Editing an antibody Fv against a bacterial glutaredoxin

The surface covered by the binder lay around the Cys-Gly-Tyr-Cys motif of a bacterial glutaredoxin. It took in the loop leading into that motif, the helix running out of it, and neighbouring loops.

Target sequence: MPIVELYTSPFCGYCIVAKRLLVDRNLNYVEVDLSNEPNRRSEMLLRSGGSHTVPQIFINNKHVGGCNELRALDRSGELSKMIST

Starting Fv: VH: QVQLVQSGAEVKKPGSSVKVSCKASGGTISDDVIGWVRQAPGQGLEWVGSVLPEFDFTNYARKFQGRVTITADKSSNIAYMELTSLRFEDTAVYYCARGPLYPSDYDGFRFSGALDVWGQGTTVTVSS VL: QSALTQPPSASGSPGQSVTISCTGTYNNVGYNQPVSWYQQHAGKVPKLMIFEVSKRPSGVPDRFSGSKSGNTASLTVSGLQAEDEADYYCSSADTDGFAVVFGGGTKLTVL

Predicted complex (target, then binder):
Amino acid sequence: MPIVELYTSPFCGYCIVAKRLLVDRNLNYVEVDLSNEPNRRSEMLLRSGGSHTVPQIFINNKHVGGCNELRALDRSGELSKMIST
Amino acid sequence: QVQLVQSGAEVKKPGSSVKVSCKASGGTISDDVIGWVRQAPGQGLEWVGSVLPEFDFTNYARKFQGRVTITADKSSNIAYMELTSLRFEDTAVYYCARGPLYPSDYDGFRFSGALDVWGQGTTVTVSS
Amino acid sequence: QSALTQPPSASGSPGQSVTISCTGTYNNVGYNQPVSWYQQHAGKVPKLMIFEVSKRPSGVPDRFSGSKSGNTASLTVSGLQAEDEADYYCSSADTDGFAVVFGGGTKLTVL
Repeated sequence: MPIVELYTSPFCGYCIVAKRLLVDRNLNYVEVDLSNEPNRRSEMLLRSGGSHTVPQIFINNKHVGGCNELRALDRSGELSKMIST
Repeated sequence: QVQLVQSGAEVKKPGSSVKVSCKASGGTISDDVIGWVRQAPGQGLEWVGSVLPEFDFTNYARKFQGRVTITADKSSNIAYMELTSLRFEDTAVYYCARGPLYPSDYDGFRFSGALDVWGQGTTVTVSS
Repeated sequence: QSALTQPPSASGSPGQSVTISCTGTYNNVGYNQPVSWYQQHAGKVPKLMIFEVSKRPSGVPDRFSGSKSGNTASLTVSGLQAEDEADYYCSSADTDGFAVVFGGGTKLTVL
């Protein structure tokens, strides 16, 4: 069962799309809402290697990237493989 | 500019279904949110659901979940709303409306909730 | 029941100001939700008057203004004119999937 973490902000369009994809694949996730916890933006920057945009997505502590990267993993079947491992 | 033109009025029996079309002209709507809003006679505005065609993303108001399907055909620039198991209380004017998306430095894009372009409305009458 | 509460009616004389309230909760107005206002004349389609709490689309006169305090958004119509007689609806953007919720509407009468 993978551990999925997202850094997000409210009304972020890519965040909404990414979360729907995870729900559709029956993946639970932990969300860090940067509007509620703005001090955790520096944590996102460190873990993402300097990426300042949301969403930033981590699966089993590995940086996936944002929504487009998550969608690419899904289309290629690699997200399904990560779910199995 | 973008205009939304809807299909014509429908008279339906209870238990049947209706499918309303919403064709955009003057631009593509594939990147915009298309919302569906209804208004029963003498009543207020009620959100039915939305589609974001770029991502094939749909969301429906809880009261319509299971009875409504909203789709979009990006190549023809047409969105559709289908409502099944019609009841007398589904009698209303059904509007489609555009919710534009705005670029954002940190969020990619965001939806303000504003519906800035409205179709002319489609009257659906459910009558036995 | 409407998620956003508006008074059913409001009225004012020409030249005066009227304020219409839109009250919700923290989770639909009070957080950072953008709020919009629509004007609907009888038999017409709704028209966007205010978005993102206080912004006006091009072509909307500046006598229409919006604000928000706590869980209540407000539309103020100053310099009231006969053509302002209409129904007014507030709405907020839900953080759940490009959704919109509407208030129950307010009939504004110009006396």

Binder residues are marked VH or VL and numbered sequentially along each chain. Each step was compared with the parent sequence, meaning the best design up to that point. All structures and outcomes were computed, and none was confirmed by experiment.

Step 1 made the edit VL G97Y in CDR-L3, where the glycine had only grazed target I16. The predicted effect on binding was a loss, and the edit was dropped. The tyrosine merely brushed target I16 and R20. VH R110 reached target F11 and VL D96 formed a salt bridge with target K19, so the contacts did not explain the loss.

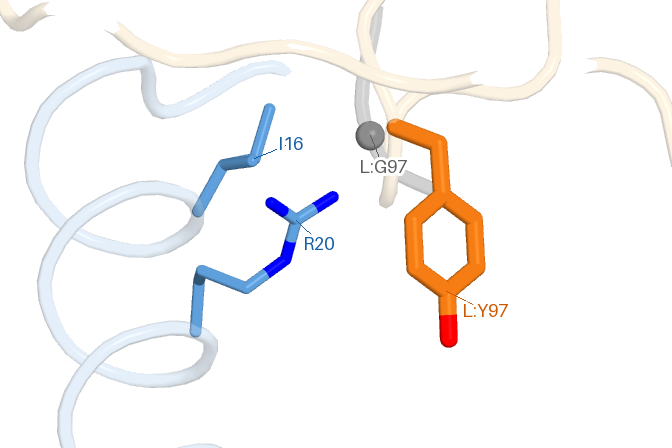
VL G97Y beside target I16 and R20, with the old side chain gray, the new one orange and target residues blue. Only one of the repeated predictions is pictured each time, with dashes for its possible hydrogen bonds; the text counts only contacts that most of the models share.

Step 2 combined VH D107G and F109Y with VL N32L and A93S. In CDR-H3, VH D107 had hydrogen-bonded to target S9 and rested on C12 and V54, while VH F109 lay against target G13 and Y14. VL N32 had skimmed target F11 and S35, and VL A93 had pressed on F11. When these edits were introduced, the predicted complex was far weaker, and they were discarded. No reliable binding geometry emerged, and no single edit could be blamed.

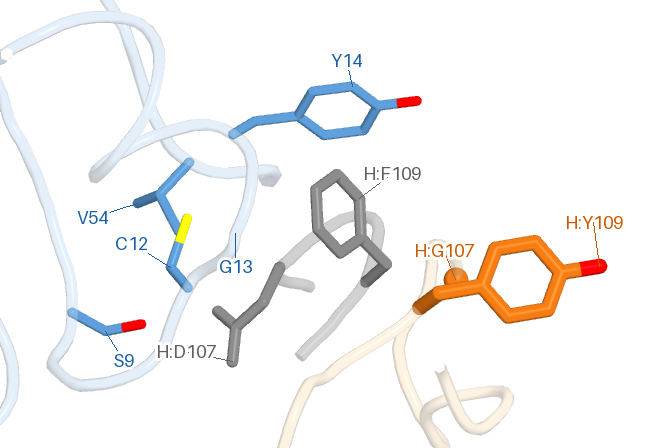
VH D107G and F109Y laid onto the parent's pose, with target S9, C12, G13, Y14 and V54.

Step 3 modified CDR-L1 through VL P34Y, replacing a proline that sat against target F11. Predicted affinity held about steady, and the parent sequence stayed. The tyrosine touched target F11 only lightly while VH R110 settled against it, so one contact may have offset the other.

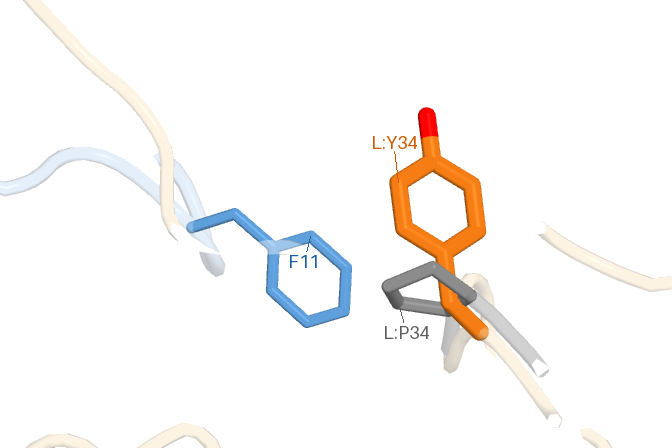
VL P34Y beside target F11.

Step 4 tried VH F57L in CDR-H2, whose ring had covered I16, V17 and R20 on the target helix. On this prediction, the edit made binding far weaker, and it was not kept. Leucine retained target V17 and R20 but missed I16, and VL F98 came away from target G13. The smaller side chain probably could not span the helix face as the flat ring had.

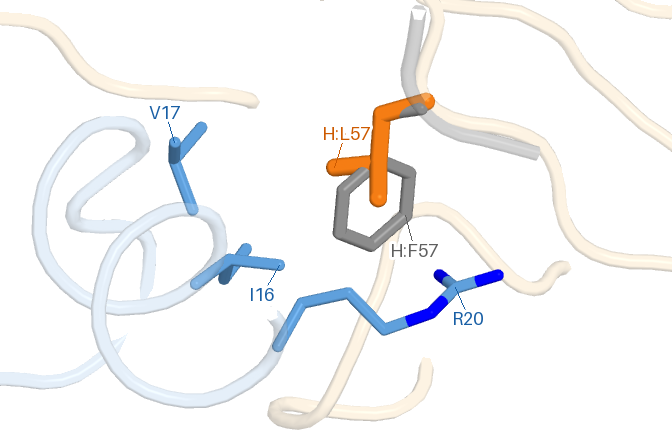
VH F57L against target I16, V17 and R20.

Step 5 joined VH F55W and D107S with VL Y31H and N32V. VH F55 had contacted target Y14, V17 and R71, and VH D107 target S9, C12 and V54. VL Y31 had leaned on target P10 and hydrogen-bonded to D33, while VL N32 grazed target F11 and S35. The computed binding call was a gain, and this became the parent sequence.

VH W55 covered the same residues with a larger ring. VH S107 stayed on target C12 and made a backbone hydrogen bond with Y14. VL H31 bonded to target S35 and N36, and VL V32 lay against target P10 and F11. The unedited VH Y106 gained packing on target S9 and T53 and a hydrogen bond to R41, though VH F57 lost target V17. A small, neutral serine may have let CDR-H3 seat better, but no edit was tested alone.

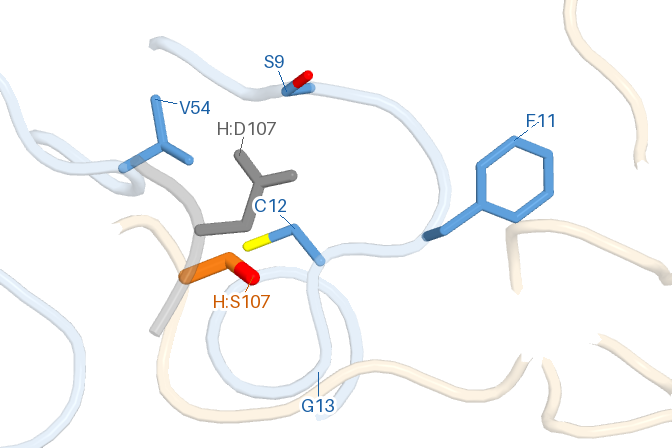
VH D107S among target S9, F11, C12, G13 and V54.

Step 6 paired VH F111N with VL F98N. The VH ring had only brushed target F11, whereas the VL ring rested on target G13 and I16. With both asparagines in place, the modelled complex was far weaker, and the pair was rejected. The binder could not be placed with confidence. Losing nonpolar cover on the helix was a plausible cause, although VH F111 may also have supported its own loop.

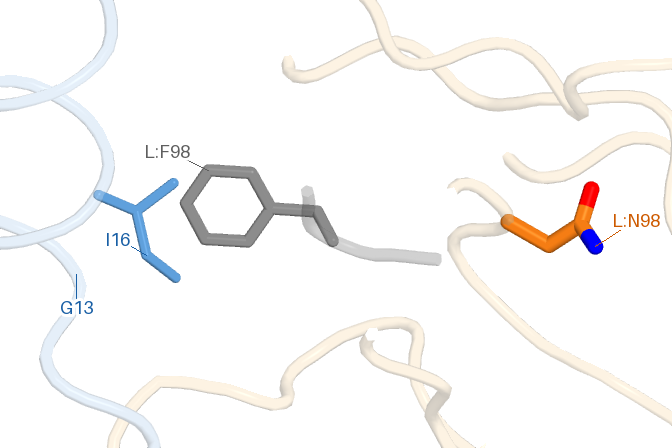
VL F98N laid onto the parent's pose, with target G13 and I16.

Step 7 combined VH Y102T, at a CDR-H3 position without lasting target contact, and VL P34Y, at the proline against target F11. Predicted affinity rose, and both edits entered the parent sequence. VH T102 likewise made no stable contact, while VL Y34 packed against target F11 and VL T95 gained a backbone hydrogen bond with it. VL H31 lost its bonds to target S35 and N36, and VL V32 left target P10. Since VL P34Y alone had been neutral in an earlier parent, the gain probably involved VH Y102T or depended on the edits from step 5.

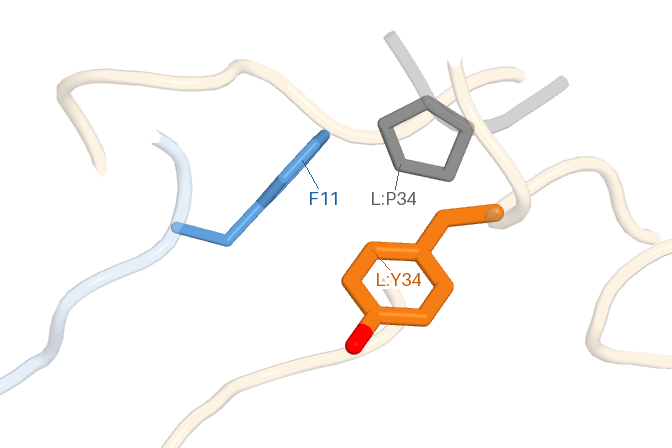
VL P34Y next to target F11.

Step 8 made VL D94L in CDR-L3, where the aspartate had scarcely reached target F11. On this prediction, binding became stronger, and the edit was carried forward. Leucine touched the target just as little, but VL D96 no longer sat close to the like-charged target E31. Relief of repulsion between an acidic loop and the target was a likelier reason than new packing.

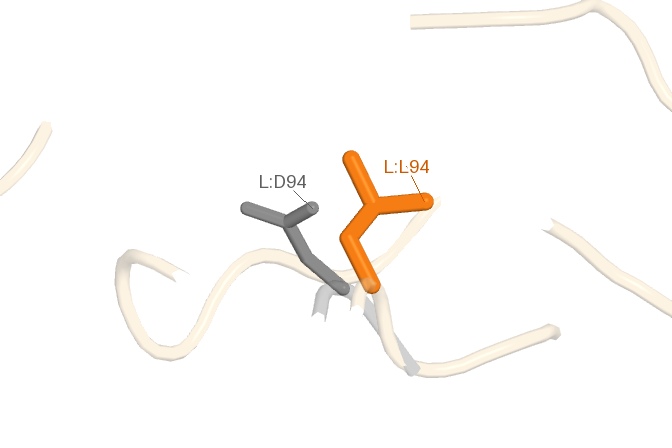
VL D94L, with no target residue close enough to be drawn.

Step 9 added a hydroxyl through VL F98Y, on a ring that now lay over target G13, I16 and V17. The predicted result was a large loss, and phenylalanine stayed. Tyrosine hydrogen-bonded to the backbone of target G13 but gave up V17. VH Y106 also lost its bond to target S9 and its packing on T53, and VH S107 lost its bond to target Y14. Accommodating the hydroxyl seemed to disturb CDR-H3, showing how a new hydrogen bond can cost more than it returns.

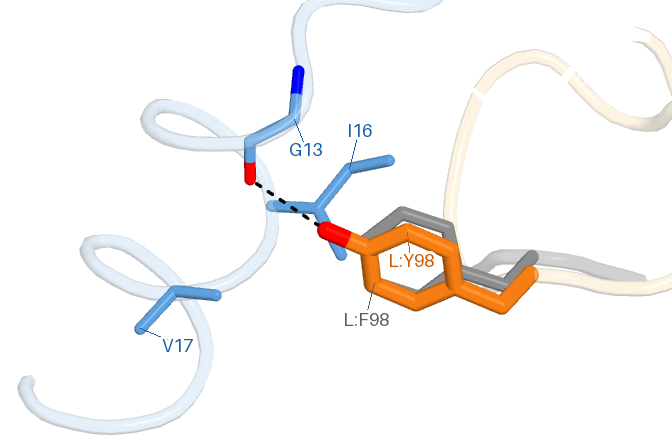
VL F98Y against target G13, I16 and V17.

Step 10 tried VH F57R, replacing the ring that rested on target I16 and R20. When arginine was introduced, the computed complex was far weaker, and the edit was dropped. There was no dependable pose to inspect. A positive charge near target R20 probably hurt, and together with the leucine result this suggested a need for an aromatic ring.

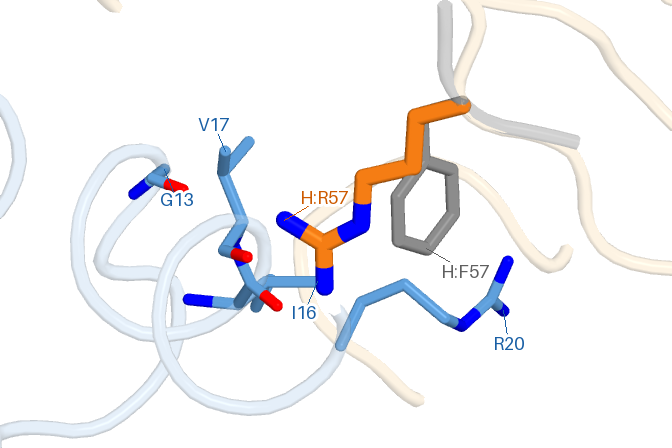
VH F57R laid onto the parent's pose, with target G13, I16, V17 and R20.

Step 11 modified CDR-H3 through VH Y106H. The tyrosine had hydrogen-bonded to target S9 and R41, packed against both and against T53 and V54, and paired its backbone with that of V54. Predicted affinity fell, leaving the parent sequence unchanged. Histidine kept only the backbone bond, and VH S107 lost its bond to target Y14. The shorter, more polar ring apparently could not fill the site.

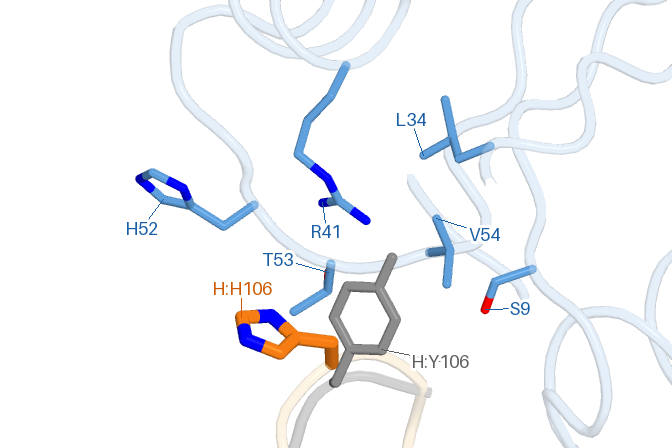
VH Y106H among target S9, L34, R41, H52, T53 and V54.

Step 12 combined VH Y106H, at the same tyrosine, with VL G97S, at the glycine grazing target I16. On this prediction, the pair made binding far weaker, and neither was kept. VH H106 again held only the backbone of target V54, and VL S97 barely met target I16. VH F57 regained target V17, but VH S107 lost its bond to target Y14 and VL T95 slipped off target P10. The larger drop than in step 11 implicated the serine. As with step 1, CDR-L3 may have needed glycine's backbone freedom.

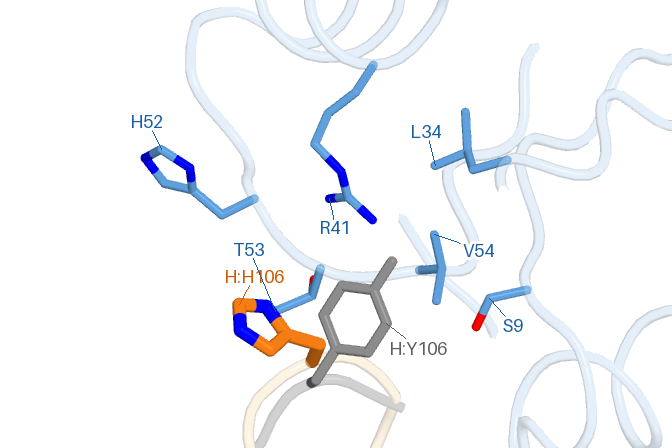
VH Y106H shown with target S9, L34, R41, H52, T53 and V54.

Step 13 brought together VH Y106S, S107R and G108A with VL F98Y. VH Y106 had engaged target S9, R41, T53 and V54, VH S107 had held target C12 and Y14, and VH G108 had skimmed Y14. VL F98 had covered the target helix. The computed call was a large loss, and all were discarded. No trustworthy pose was found. VL F98Y had been very costly alone, so the share of the VH edits remained unknown.

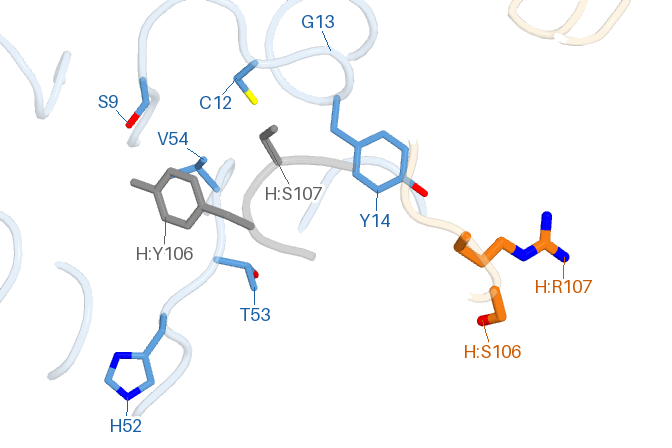
VH S107R and Y106S laid onto the parent's pose, with target S9, C12, G13, Y14, H52, T53 and V54.

Step 14 made VH Y106F with VL V32G, T95N and D96N. VH Y106 had bonded to target S9 and R41, VL V32 had rested on target F11, and VL T95 on target P10 and F11. VL D96 had formed a salt bridge with target K19. With these edits, the predicted complex was weaker, and the parent sequence stood.

VH F106 kept most of the packing and the backbone bond, but lost the bonds to target S9 and R41. VL N95 still held target P10 and F11, whereas VL G32 hardly reached F11 and VL Y34 stopped packing on it. VL N96 lost the salt bridge. Any of these losses could have contributed.

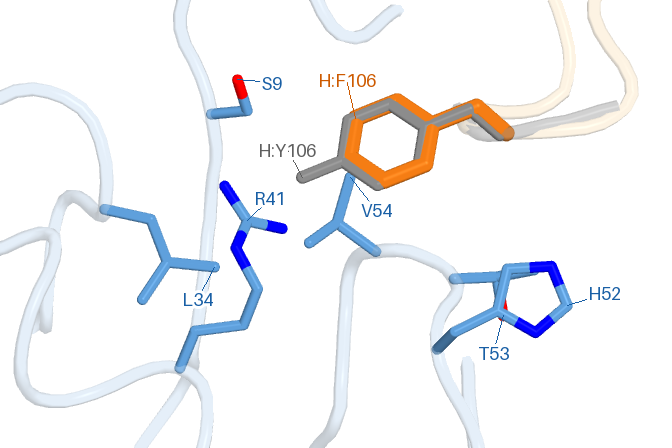
VH Y106F among target S9, L34, R41, H52, T53 and V54.

Step 15 paired VH Y106V, at the tyrosine spanning target S9, R41, T53 and V54, with VL T95F, at the threonine on target P10 and F11. Predicted affinity fell sharply, and the pair was dropped. VL F95 preserved the threonine's contacts, while VH V106 kept only the backbone bond to target V54. The missing tyrosine ring was the more visible explanation, though neither edit was isolated.

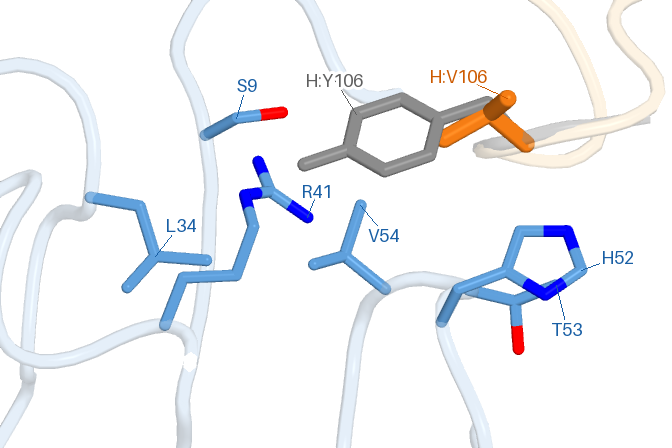
VH Y106V among target S9, L34, R41, H52, T53 and V54.

Step 16 combined VH S107G and VL L94I. The serine had sat on target C12 and bonded to the backbone of Y14, and the leucine had grazed target F11. On this prediction, binding became far weaker, and the edits were rejected. VL I94 made the same faint contact, but VH G107 only brushed target T53. VH Y106 lost its bond to target S9 and its packing on T53, although VH R110 gained target F11. Glycine may have loosened CDR-H3, but a cost from isoleucine could not be excluded.

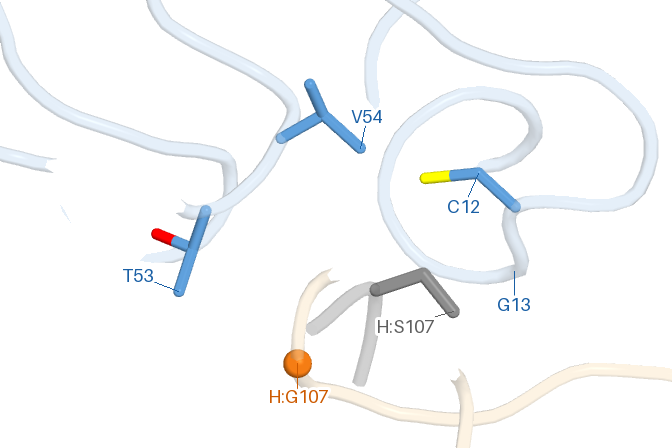
VH S107G near target C12, G13, T53 and V54.

The best design was the parent sequence from step 8, predicted to bind far better than the start. It carried VH F55W, Y102T and D107S, with VL Y31H, N32V, P34Y and D94L.

Final Fv: VH: QVQLVQSGAEVKKPGSSVKVSCKASGGTISDDVIGWVRQAPGQGLEWVGSVLPEWDFTNYARKFQGRVTITADKSSNIAYMELTSLRFEDTAVYYCARGPLTPSDYSGFRFSGALDVWGQGTTVTVSS VL: QSALTQPPSASGSPGQSVTISCTGTYNNVGHVQYVSWYQQHAGKVPKLMIFEVSKRPSGVPDRFSGSKSGNTASLTVSGLQAEDEADYYCSSALTDGFAVVFGGGTKLTVL

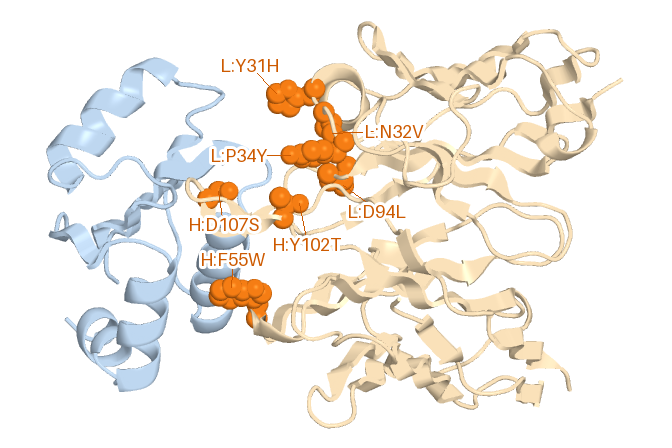
The whole final complex, with the target pale blue, the binder pale orange and side chains that differ from the start as orange spheres.

The predictions favored aromatic cover on the target helix from G13 to R20, supplied by VH W55, F57 and F109 and VL F98. They favored tyrosine at VH 106, offering both a ring for packing and a hydroxyl toward target S9 and R41, with a small, neutral serine beside it against target C12. The best design also gathered VL V32, Y34 and T95 around target F11, with an uncharged residue at VL 94 and an acid at VL 96 facing target K19. The predictions argued against leucine or arginine at VH 57, a hydroxyl on VL F98, a shorter side chain at VH 106 and replacing VL G97. Glycine at VH 107 also looked worth avoiding, though it was only tried alongside other edits.